# Learning what an anti-sigma factor antagonist favors in a nanobody binder

The target is an anti-sigma factor antagonist from Eubacteriales, and the binder is a nanobody. Residues are numbered sequentially along each chain, not by an antibody scheme.

Target sequence: MVYEVANGVLIYYLPEELDHYAADMLKRKTAHVFDEEEIRYLIFDFSKTQFMDSSGIGLITGRFRMVHDKGGCVYAVHVNETIDRILLMSGIYRILKKMDSLDAIKKEMVKGGYYE

Starting nanobody: QVQLVESGGGVVQPGRSLRLSCAASGSTSGIFAMGWYRQAPGKQRELVASIMVVTGRTNYADSVKGRFTISRDNSKNTMYLQMNSLKPEDTAVYYCYAEQFIPVSDYELEEVDYWGQGTQVTVSS

The two are predicted to dock like this:
């Protein structure tokens, strides 16, 4: 499974290496989702990810711009130590919220009134 | 701005070694990766080696694996390329490069790439 869409939430299940090829493939496969549904929240799941280059940063920033104007957020889950250091160095935590689990994100969405 | 200055190029016989240096100066915060490209006459510029600043993870072109070693000295903001067992096909201008992420607003990051002036390496018998 590469991605999942439900209730205005798009989840990216990131691969072992998030490089130029992987980032481009994820962008292409999900481009239509933003035309067909109102996506307000994005979740980047790093469960399988062991490496990431600048292409991964570009994917996250590009997708953030697509939901930011709608008051939406982007989240990261299952971030290991190596990925965490890469994300920190890039400065992307300015726009990316690291969360402990998908359940923690769901609770935050309820508190923020997303599911009125 | 980041400025990159290469040094250490020269003319050597096949089988010899050279060590290239790249000194980075200016606003170096947020440099994500550094590396070396080379360009021989009539050819496209090609990646030689790269190093990620945070993790130290390296990557090498197949043509230089086992012969070249990239390293970085955090205390001097300097990157090195140790080139051993040099071959005539290694003859090229070698360019230092760096990738930096900078904030352009509260909600936007931009990737900026920097290039050095280049240093000539010539391997001839």
């Amino acid at each position: 499974m590469v991605y999942e869409v439900a209730n205005g939430v798009l989840i990216y299940y990131l691969p072992e290496e998030l490089d130029h090829y992987a980032a481009d493939m994820l962008k292409r496969k999900t481009a239509h989702v933003f035309d067909e549904e109102e996506i307000r929240y994005l979740i980047f799941d790093f469960s399988k990810t062991q490496f990431m280059d600048s292409s991964g940063i570009g994917l996250i920033t590009g997708r953030f711009r697509m939901v930011h104007d709608k008051g939406g957020c982007v989240y990261a889950v299952h971030v290991n130590e190596t990925i965490d250091r890469i994300l920190l160095m890039s400065g992307i935590y300015r726009i990316l919220k690291k969360m402990d689990s998908l359940d923690a994100i769901k609770k935050e969405m309820v508190k923020g009134g997303y599911y009125e | 701005q980041v400025q990159l200055v290469e040094s250490g190029g020269g003319v050597v016989q096949p089988g010899r070694s050279l060590r290239l240096s790249c000194a980075a100066s200016g606003s170096t915060s947020g440099i994500f990766a550094m590396g070396w490209y080379r360009q021989a006459p009539g050819k496209q510029r090609e990646l030689v080696a790269s190093i990620m600043v945070v993790t130290g993870r390296t990557n090498y072109a197949d043509s230089v694996k086992g012969r070249f070693t990239i390293s970085r000295d955090n205390s001097k903001n300097t990157m090195y390329l140790q080139m051993n067992s040099l071959k005539p096909e290694d003859t090229a201008v070698y360019y230092c490069y760096a990738e930096q992420f900078i904030p352009v607003s509260d909600y936007e990051l931009e990737e900026v790439d920097y290039w050095g002036q280049g240093t000539q390496v010539t391997v001839s018998s």

Every structure and every outcome here is computed by a structure prediction model, not measured, and real binding may differ.

## 1. Two loops, four positions

The starting nanobody is the first working design. What happens if F32L in CDR1 is combined with F101G, Y107F and E111N in CDR3?

Predicted binding is greatly reduced, and the working design stays as it is. Before the changes, the binder's Phe32 packs against target Asp53, Ser54, Ile57, Ile86 and Ser90, while Phe101 shares Ser54, Ile57 and Ser90. Tyr107 lies against target Phe64 and His68, and Glu111 only grazes Ser54. Afterwards the model settles on no reliable placement, so there are no new contacts to read. Losing two aromatic side chains from one patch may contribute, but four changes arrive together and none can be blamed alone.

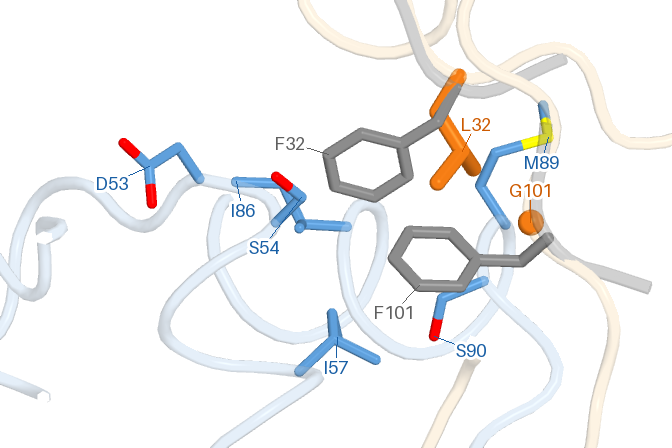
F32L and F101G laid onto the earlier design's pose, with the old side chains gray, the new ones orange and target residues Asp53, Ser54, Ile57, Ile86, Met89 and Ser90 blue. These views use one predicted model apiece and draw its polar contacts as dashes; the discussion ignores those that don't recur across predictions.

## 2. Four changes across all three loops

Now take the same working design and try G30A in CDR1, M52V and T55S in CDR2, and L109N in CDR3. Does the interface tolerate this set?

The modelled interface deteriorates severely, and nothing is carried forward. In the working design, Gly30 just brushes target Met89, Met52 packs on Phe51, and Thr55 packs on Ile86. Leu109 sits against target Thr61, Gly91 and Ile92. The variant again has no dependable pose. L109N puts a polar amide where a greasy side chain was, which may hurt, though this round cannot separate it from the other three changes.

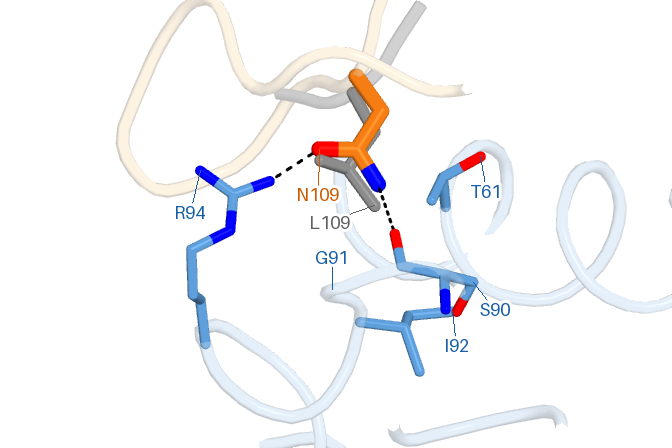
Close-up of L109N with target residues Thr61, Ser90, Gly91, Ile92 and Arg94.

## 3. New side chains in CDR2 and CDR3

What if V54I and R57Y in CDR2 are joined by Y107D and L109N in CDR3?

Predicted binding is again far lower, so the working design is retained. Its Val54 packs on target Arg85 and Met89. Arg57 forms a salt bridge with target Glu17 and also packs on Phe51, while Tyr107 covers Phe64 and His68, and Leu109 contacts Thr61, Gly91 and Ile92. None of the replacements can be placed with confidence. The uncharged Tyr57 cannot keep the salt bridge to Glu17, which is one possible cost. L109N also recurs from the previous round, but it still has not been tested by itself.

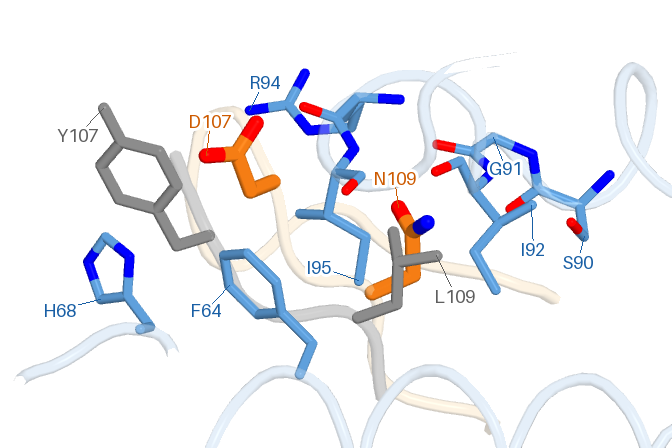
L109N and Y107D laid onto the earlier design's pose, with target residues Phe64, His68, Ser90, Gly91, Ile92, Arg94 and Ile95.

## 4. A single change at position 111

Glu111 lies late in CDR3 and touches target Ser54 only lightly. What does E111Q do, swapping its acid for an amide of similar size?

Predicted binding is improved, and E111Q joins the working design. Gln111 makes the same light contact with Ser54 that Glu111 made. Elsewhere, the backbone of the binder's Val54 gains a hydrogen bond to target Arg85. The change removes a negative charge, but the local contacts do not show why that should help.

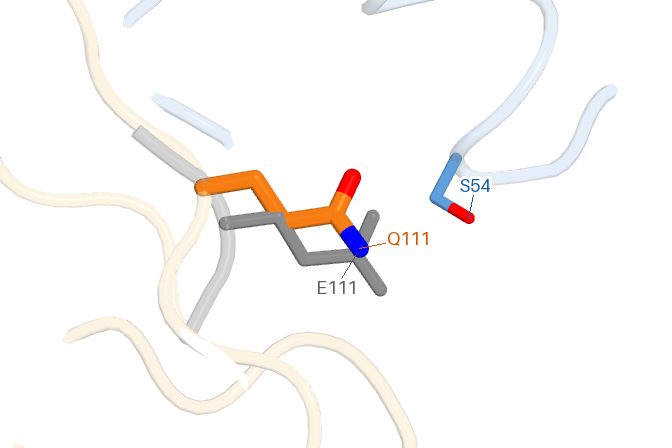
Close-up of E111Q with target residue Ser54.

## 5. Leucine in CDR2, serine in CDR3

Starting from the Gln111 design, how do V53L and R57L in CDR2 fare alongside L109S and Q111S in CDR3?

The model ranks this variant far lower, and the working design does not change. Before the round, Val53 just reaches target Met89, and Arg57 pairs with Glu17 while packing on Phe51. Leu109 packs on Thr61, Gly91 and Ile92, and Gln111 skims Ser54. After it, the pose is too uncertain to interpret. Small, polar Ser109 probably fills the greasy contact less well than leucine, but the combined result cannot prove that.

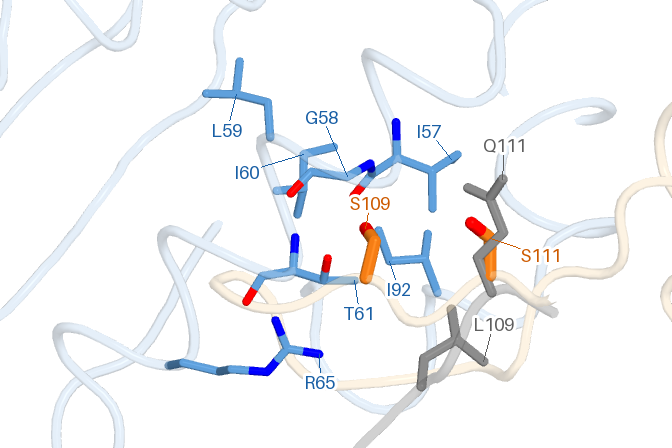
L109S and Q111S laid onto the earlier design's pose, with target residues Ile57, Gly58, Leu59, Ile60, Thr61, Arg65 and Ile92.

## 6. A small change in CDR1

Gly30 sits at the edge of the interface, near target Met89. Does giving it a small polar side chain, G30S, matter?

It does in the prediction: the modelled interface improves, and Ser30 is kept. The direct contact hardly changes, since Ser30 touches Met89 as lightly as Gly30 did. The visible difference is in CDR2, where Val54 now also packs on target Ile86. The contacts do not explain how the change at position 30 leads to that gain.

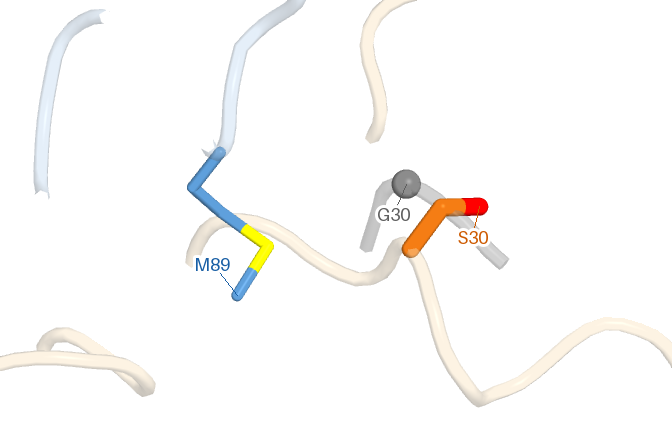
Close-up of G30S with target residue Met89.

## 7. Replacing the ring at position 107

In CDR3, Tyr107 packs on target Phe64 and His68. Can an amide side chain do the job of that aromatic ring, as Y107Q asks?

Predicted binding is essentially unchanged, so the working design keeps Tyr107. Gln107 still packs on both target residues and adds a hydrogen bond to His68. One plausible reading is that this polar contact offsets the loss of the ring.

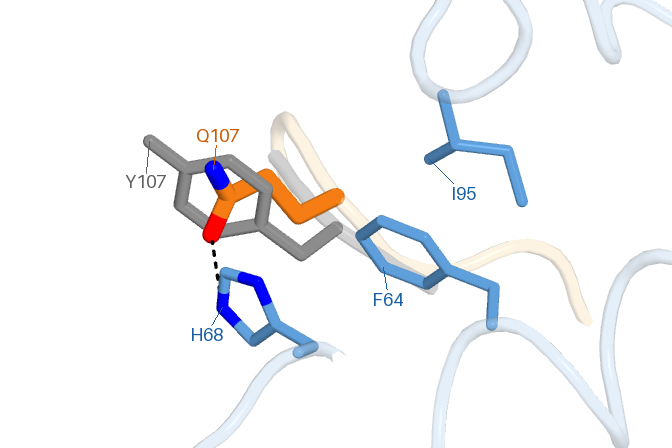
Close-up of Y107Q with target residues Phe64, His68 and Ile95.

## 8. Reversing a charge

Asp106 in CDR3 forms a salt bridge with target Arg94. What is the effect of D106R, which turns the negative side chain positive?

There is no clear effect on predicted binding, and Asp106 stays in the working design. The salt bridge disappears, as expected when two positive charges face each other, and Arg106 makes only a slight contact with Arg94. The even result suggests that this salt bridge contributes little to the predicted ranking.

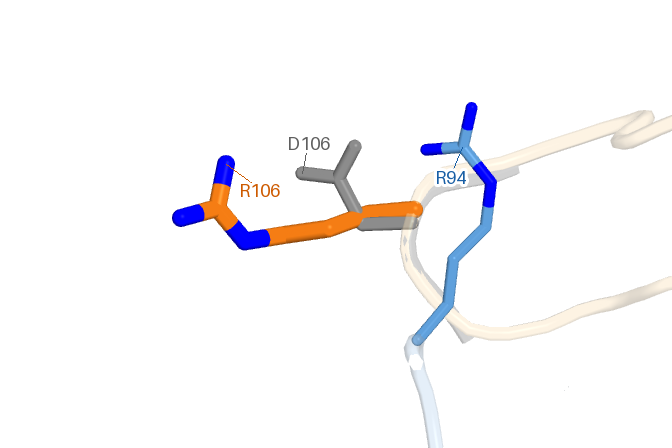
Close-up of D106R with target residue Arg94.

## 9. Position 109 by itself

Leu109 of the working design packs on target Thr61, Gly91 and Ile92. What does L109S do with no other change beside it?

Predicted binding is greatly reduced, and Leu109 remains. Ser109 replaces the packing with a hydrogen bond to target Arg94, and the backbone of Ser105 gains one to the same residue. Meanwhile, Phe32 loses its packing on Ile57, and Val54 loses its packing on Ile86. The likely lesson is that polar contacts here do not make up for missing hydrophobic bulk.

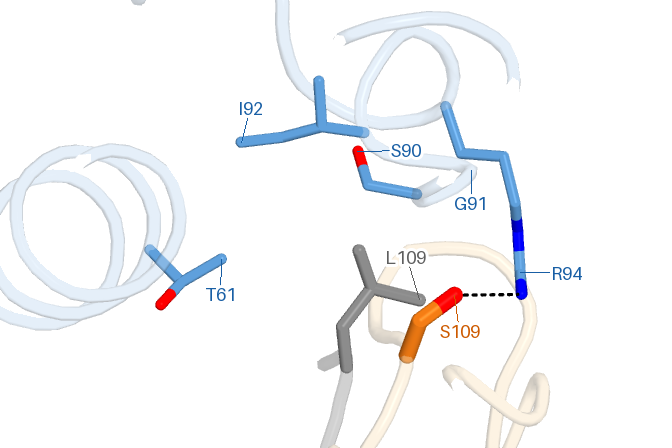
Close-up of L109S with target residues Thr61, Ser90, Gly91, Ile92 and Arg94.

## 10. One change in CDR1, three in CDR3

Could a different greasy side chain serve at position 109? This round tries L109I together with I31L in CDR1 and S105G and Y107Q in CDR3.

Predicted binding is improved, and all four changes enter the working design. Ile109 keeps the packing on target Thr61, Gly91 and Ile92 and adds Ser90. Gly105 makes a backbone hydrogen bond to Arg94, where Ser105 was barely in contact. Gln107 packs on Phe64 and His68 and hydrogen-bonds to His68, while Leu31 grazes Met89 just as Ile31 did. Since Y107Q alone made no clear difference earlier, it probably does not account for the gain by itself; the other three are not separated.

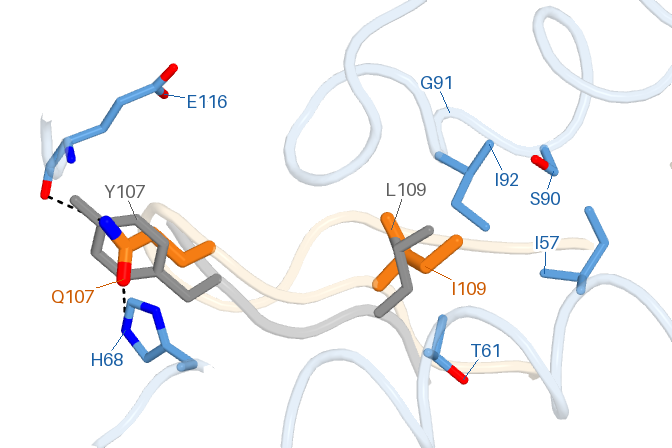
Close-up of L109I and Y107Q with target residues Ile57, Thr61, His68, Ser90, Gly91, Ile92 and Glu116.

## 11. Serine at 109 in the new background

With Ile109 now in place, does I109S behave differently from the serine tried before?

The modelled interface still deteriorates, and Ile109 is kept. Its packing on Thr61, Ser90, Gly91 and Ile92 gives way to faint contacts with Ser90, Gly91 and Arg94. Pro103 also loses its packing on Arg94. Nearby, Glu108 gains packing on Phe64 and a backbone hydrogen bond to Arg94, yet the prediction falls. Loss of hydrophobic surface again seems the simplest explanation.

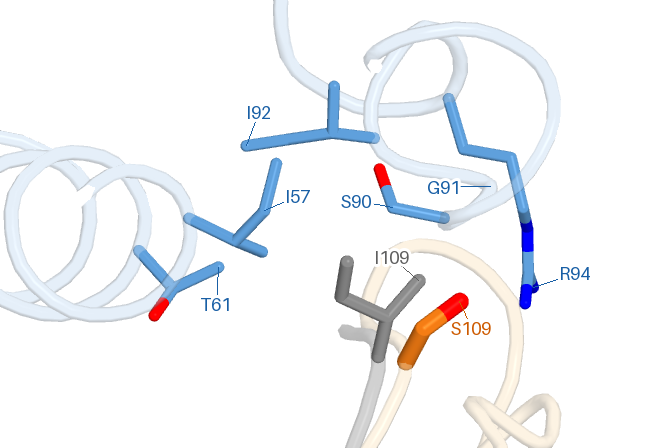
Close-up of I109S with target residues Ile57, Thr61, Ser90, Gly91, Ile92 and Arg94.

## 12. Removing the acid at position 108

Glu108 in CDR3 forms a salt bridge with target Arg65. How much does the prediction depend on it, if E108T removes the charge?

Very little: predicted binding is about the same, and the working design retains Glu108. Uncharged Thr108 cannot form the salt bridge, but its backbone makes a hydrogen bond to Arg94. That new contact may compensate for the lost one.

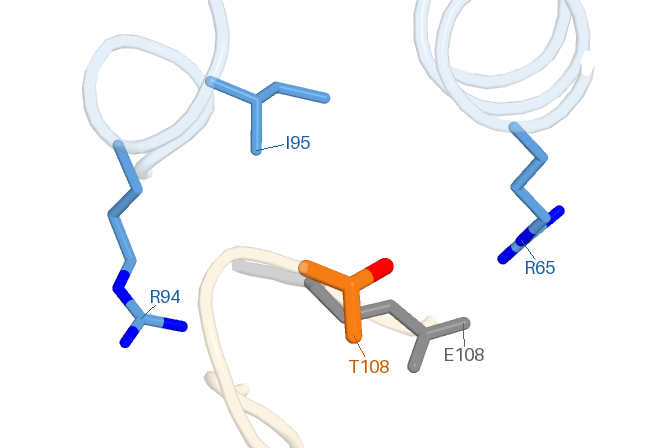
Close-up of E108T with target residues Arg65, Arg94 and Ile95.

## 13. A shorter amide

Gln107 packs on target Phe64 and His68 and hydrogen-bonds to His68. Does Q107N, with the same amide on a shorter side chain, alter the outcome?

Predicted binding holds steady, and Gln107 remains in the working design. Asn107 makes the same kinds of contact with the same two residues. Their shared amide chemistry probably explains why the swap is so quiet.

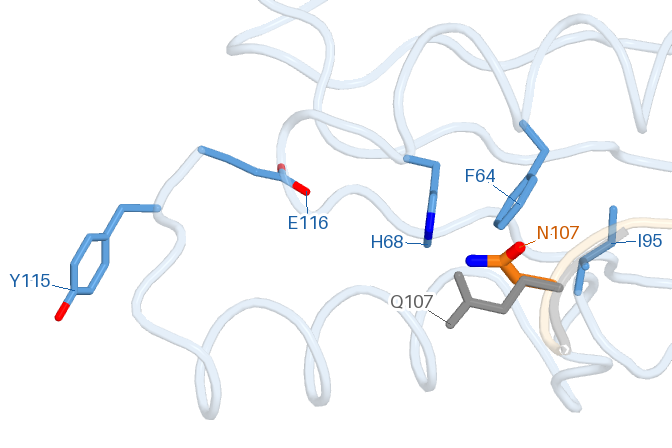
Close-up of Q107N with target residues Phe64, His68, Ile95, Tyr115 and Glu116.

## 14. The aromatic at position 101

Phe101, in CDR3, packs on target Ser54, Ile57 and Ser90. What becomes of the interface under F101N alone?

Predicted binding drops sharply, and Phe101 stays. The model no longer finds a trustworthy pose, so Asn101 has no contacts worth interpreting. A small polar amide is probably a poor substitute for a large aromatic ring against this patch.

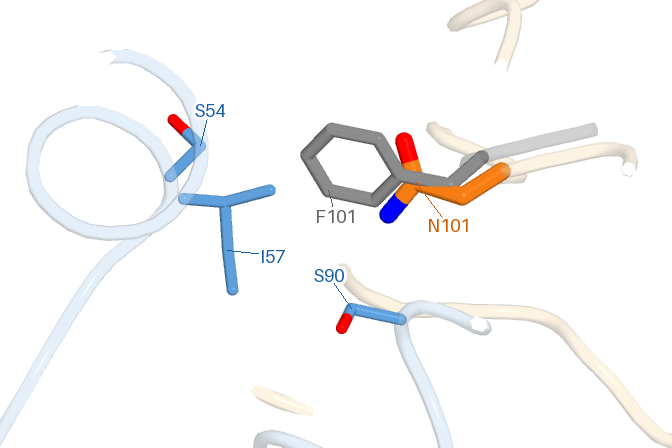
Close-up of F101N with target residues Ser54, Ile57 and Ser90.

## 15. More bulk in CDR2

Val54 packs on target Arg85, Ile86 and Met89, and its backbone hydrogen-bonds to Arg85. Would V54F, a larger hydrophobic side chain, suit the same spot?

Predicted binding is reduced, so valine is retained. Phe54 keeps only the packing on Met89; the contacts with Arg85 and Ile86 are gone, including the backbone hydrogen bond. Phe32 in CDR1 also loses its packing on Met89. The larger ring may simply be too bulky for this position.

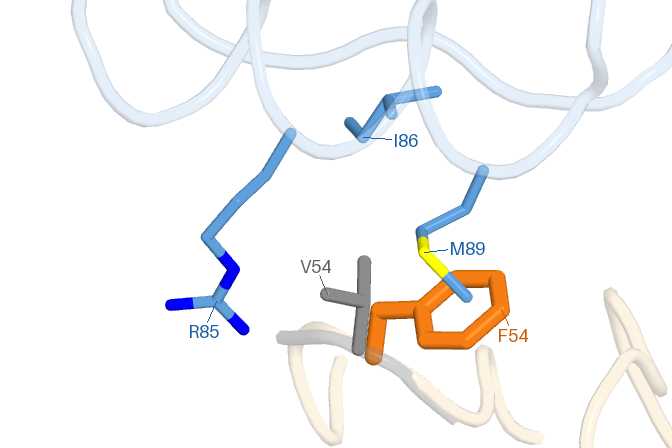
Close-up of V54F with target residues Arg85, Ile86 and Met89.

## 16. Four earlier residues return

What if S30G, G105S, Q107Y and Q111E restore the starting residues at four positions, while Leu31 and Ile109 remain?

The modelled interface deteriorates, and the working design keeps its newer residues. Gly30 and Glu111 still make only light contacts, with Met89 and Ser54. Ser105 preserves the backbone hydrogen bond to Arg94, but Tyr107 loses the one to His68. Asp106 gains a salt bridge with Arg94, while Met52 loses packing on Asp53 and Ile109 loses packing on Ser90. The contacts are mixed, and the decline belongs to the set, not to any one member.

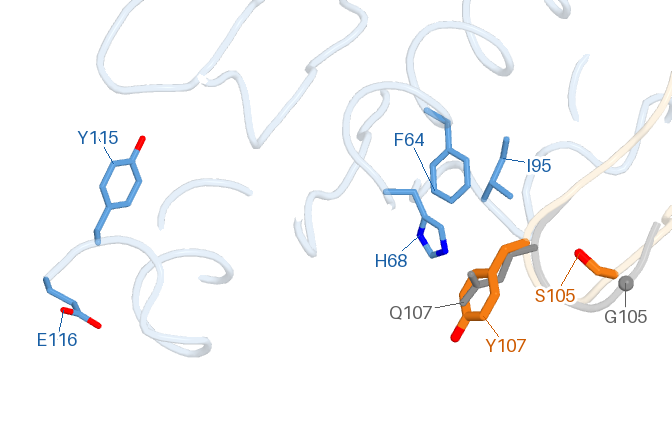
Close-up of Q107Y and G105S with target residues Phe64, His68, Ile95, Tyr115 and Glu116.

## 17. A longer acid at position 106

Asp106 currently meets target Arg94 through a backbone hydrogen bond. Does D106E, which lengthens the side chain but keeps its charge, make a difference?

Predicted binding is unchanged within the model's resolution, and Asp106 stays. Glu106 keeps the backbone hydrogen bond. Elsewhere, Gln107 loses its hydrogen bond to His68 and Glu108 its salt bridge with Arg65, yet the ranking barely moves. Those polar contacts may therefore count for little in this prediction.

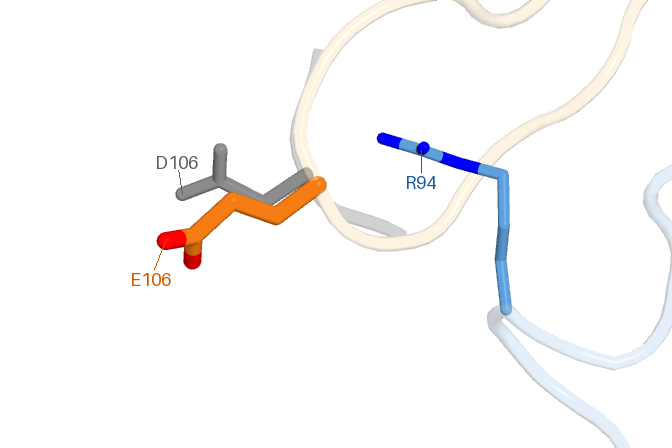
Close-up of D106E with target residue Arg94.

## The best design

The overall best is the working design formed in round 10, carrying G30S, I31L, S105G, Y107Q, L109I and E111Q. Its predicted binding is much improved over the starting nanobody, although the model is only moderately confident in the interface.

Final nanobody: QVQLVESGGGVVQPGRSLRLSCAASGSTSSLFAMGWYRQAPGKQRELVASIMVVTGRTNYADSVKGRFTISRDNSKNTMYLQMNSLKPEDTAVYYCYAEQFIPVGDQEIEQVDYWGQGTQVTVSS

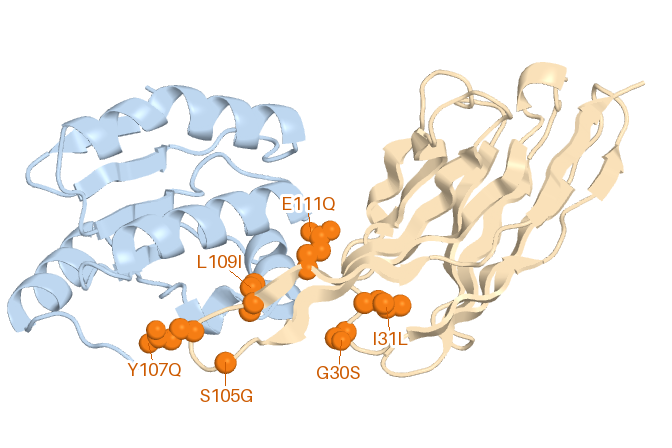
The whole final complex, with the target pale blue, the binder pale orange and the side chains that differ from the start shown as orange spheres.

## What this target wants from a binder

The predictions favor a hydrophobic core. Position 109 needs a greasy side chain against target Thr61, Gly91 and Ile92: leucine and isoleucine both serve, while serine lowers the prediction in either background. Position 101 favors phenylalanine over asparagine against Ser54, Ile57 and Ser90. Phe32 covers much of the same patch and is worth keeping, though its replacement was tested only within a group.

In CDR2, position 54 favors compact valine over bulky phenylalanine beside Arg85, Ile86 and Met89. Arg57 pairs with target Glu17, a sensible match of charges, but its importance remains unproven because it was never changed alone.

The polar rim is more forgiving. Position 107 accepts tyrosine, glutamine or asparagine beside Phe64 and His68. Position 106 tolerates aspartate, glutamate and even arginine near Arg94, and position 108 accepts glutamate or threonine. Serine at 30 and glutamine at 111 are favored over the original glycine and glutamate, for reasons the contacts leave open. Leu31 and Gly105 belong to an improved set, so their separate value is uncertain.

The predictions advise against trading the greasy contacts at 101 and 109 for small polar groups, or crowding position 54. Extra hydrogen bonds at the rim do not reliably repay a loss in the core.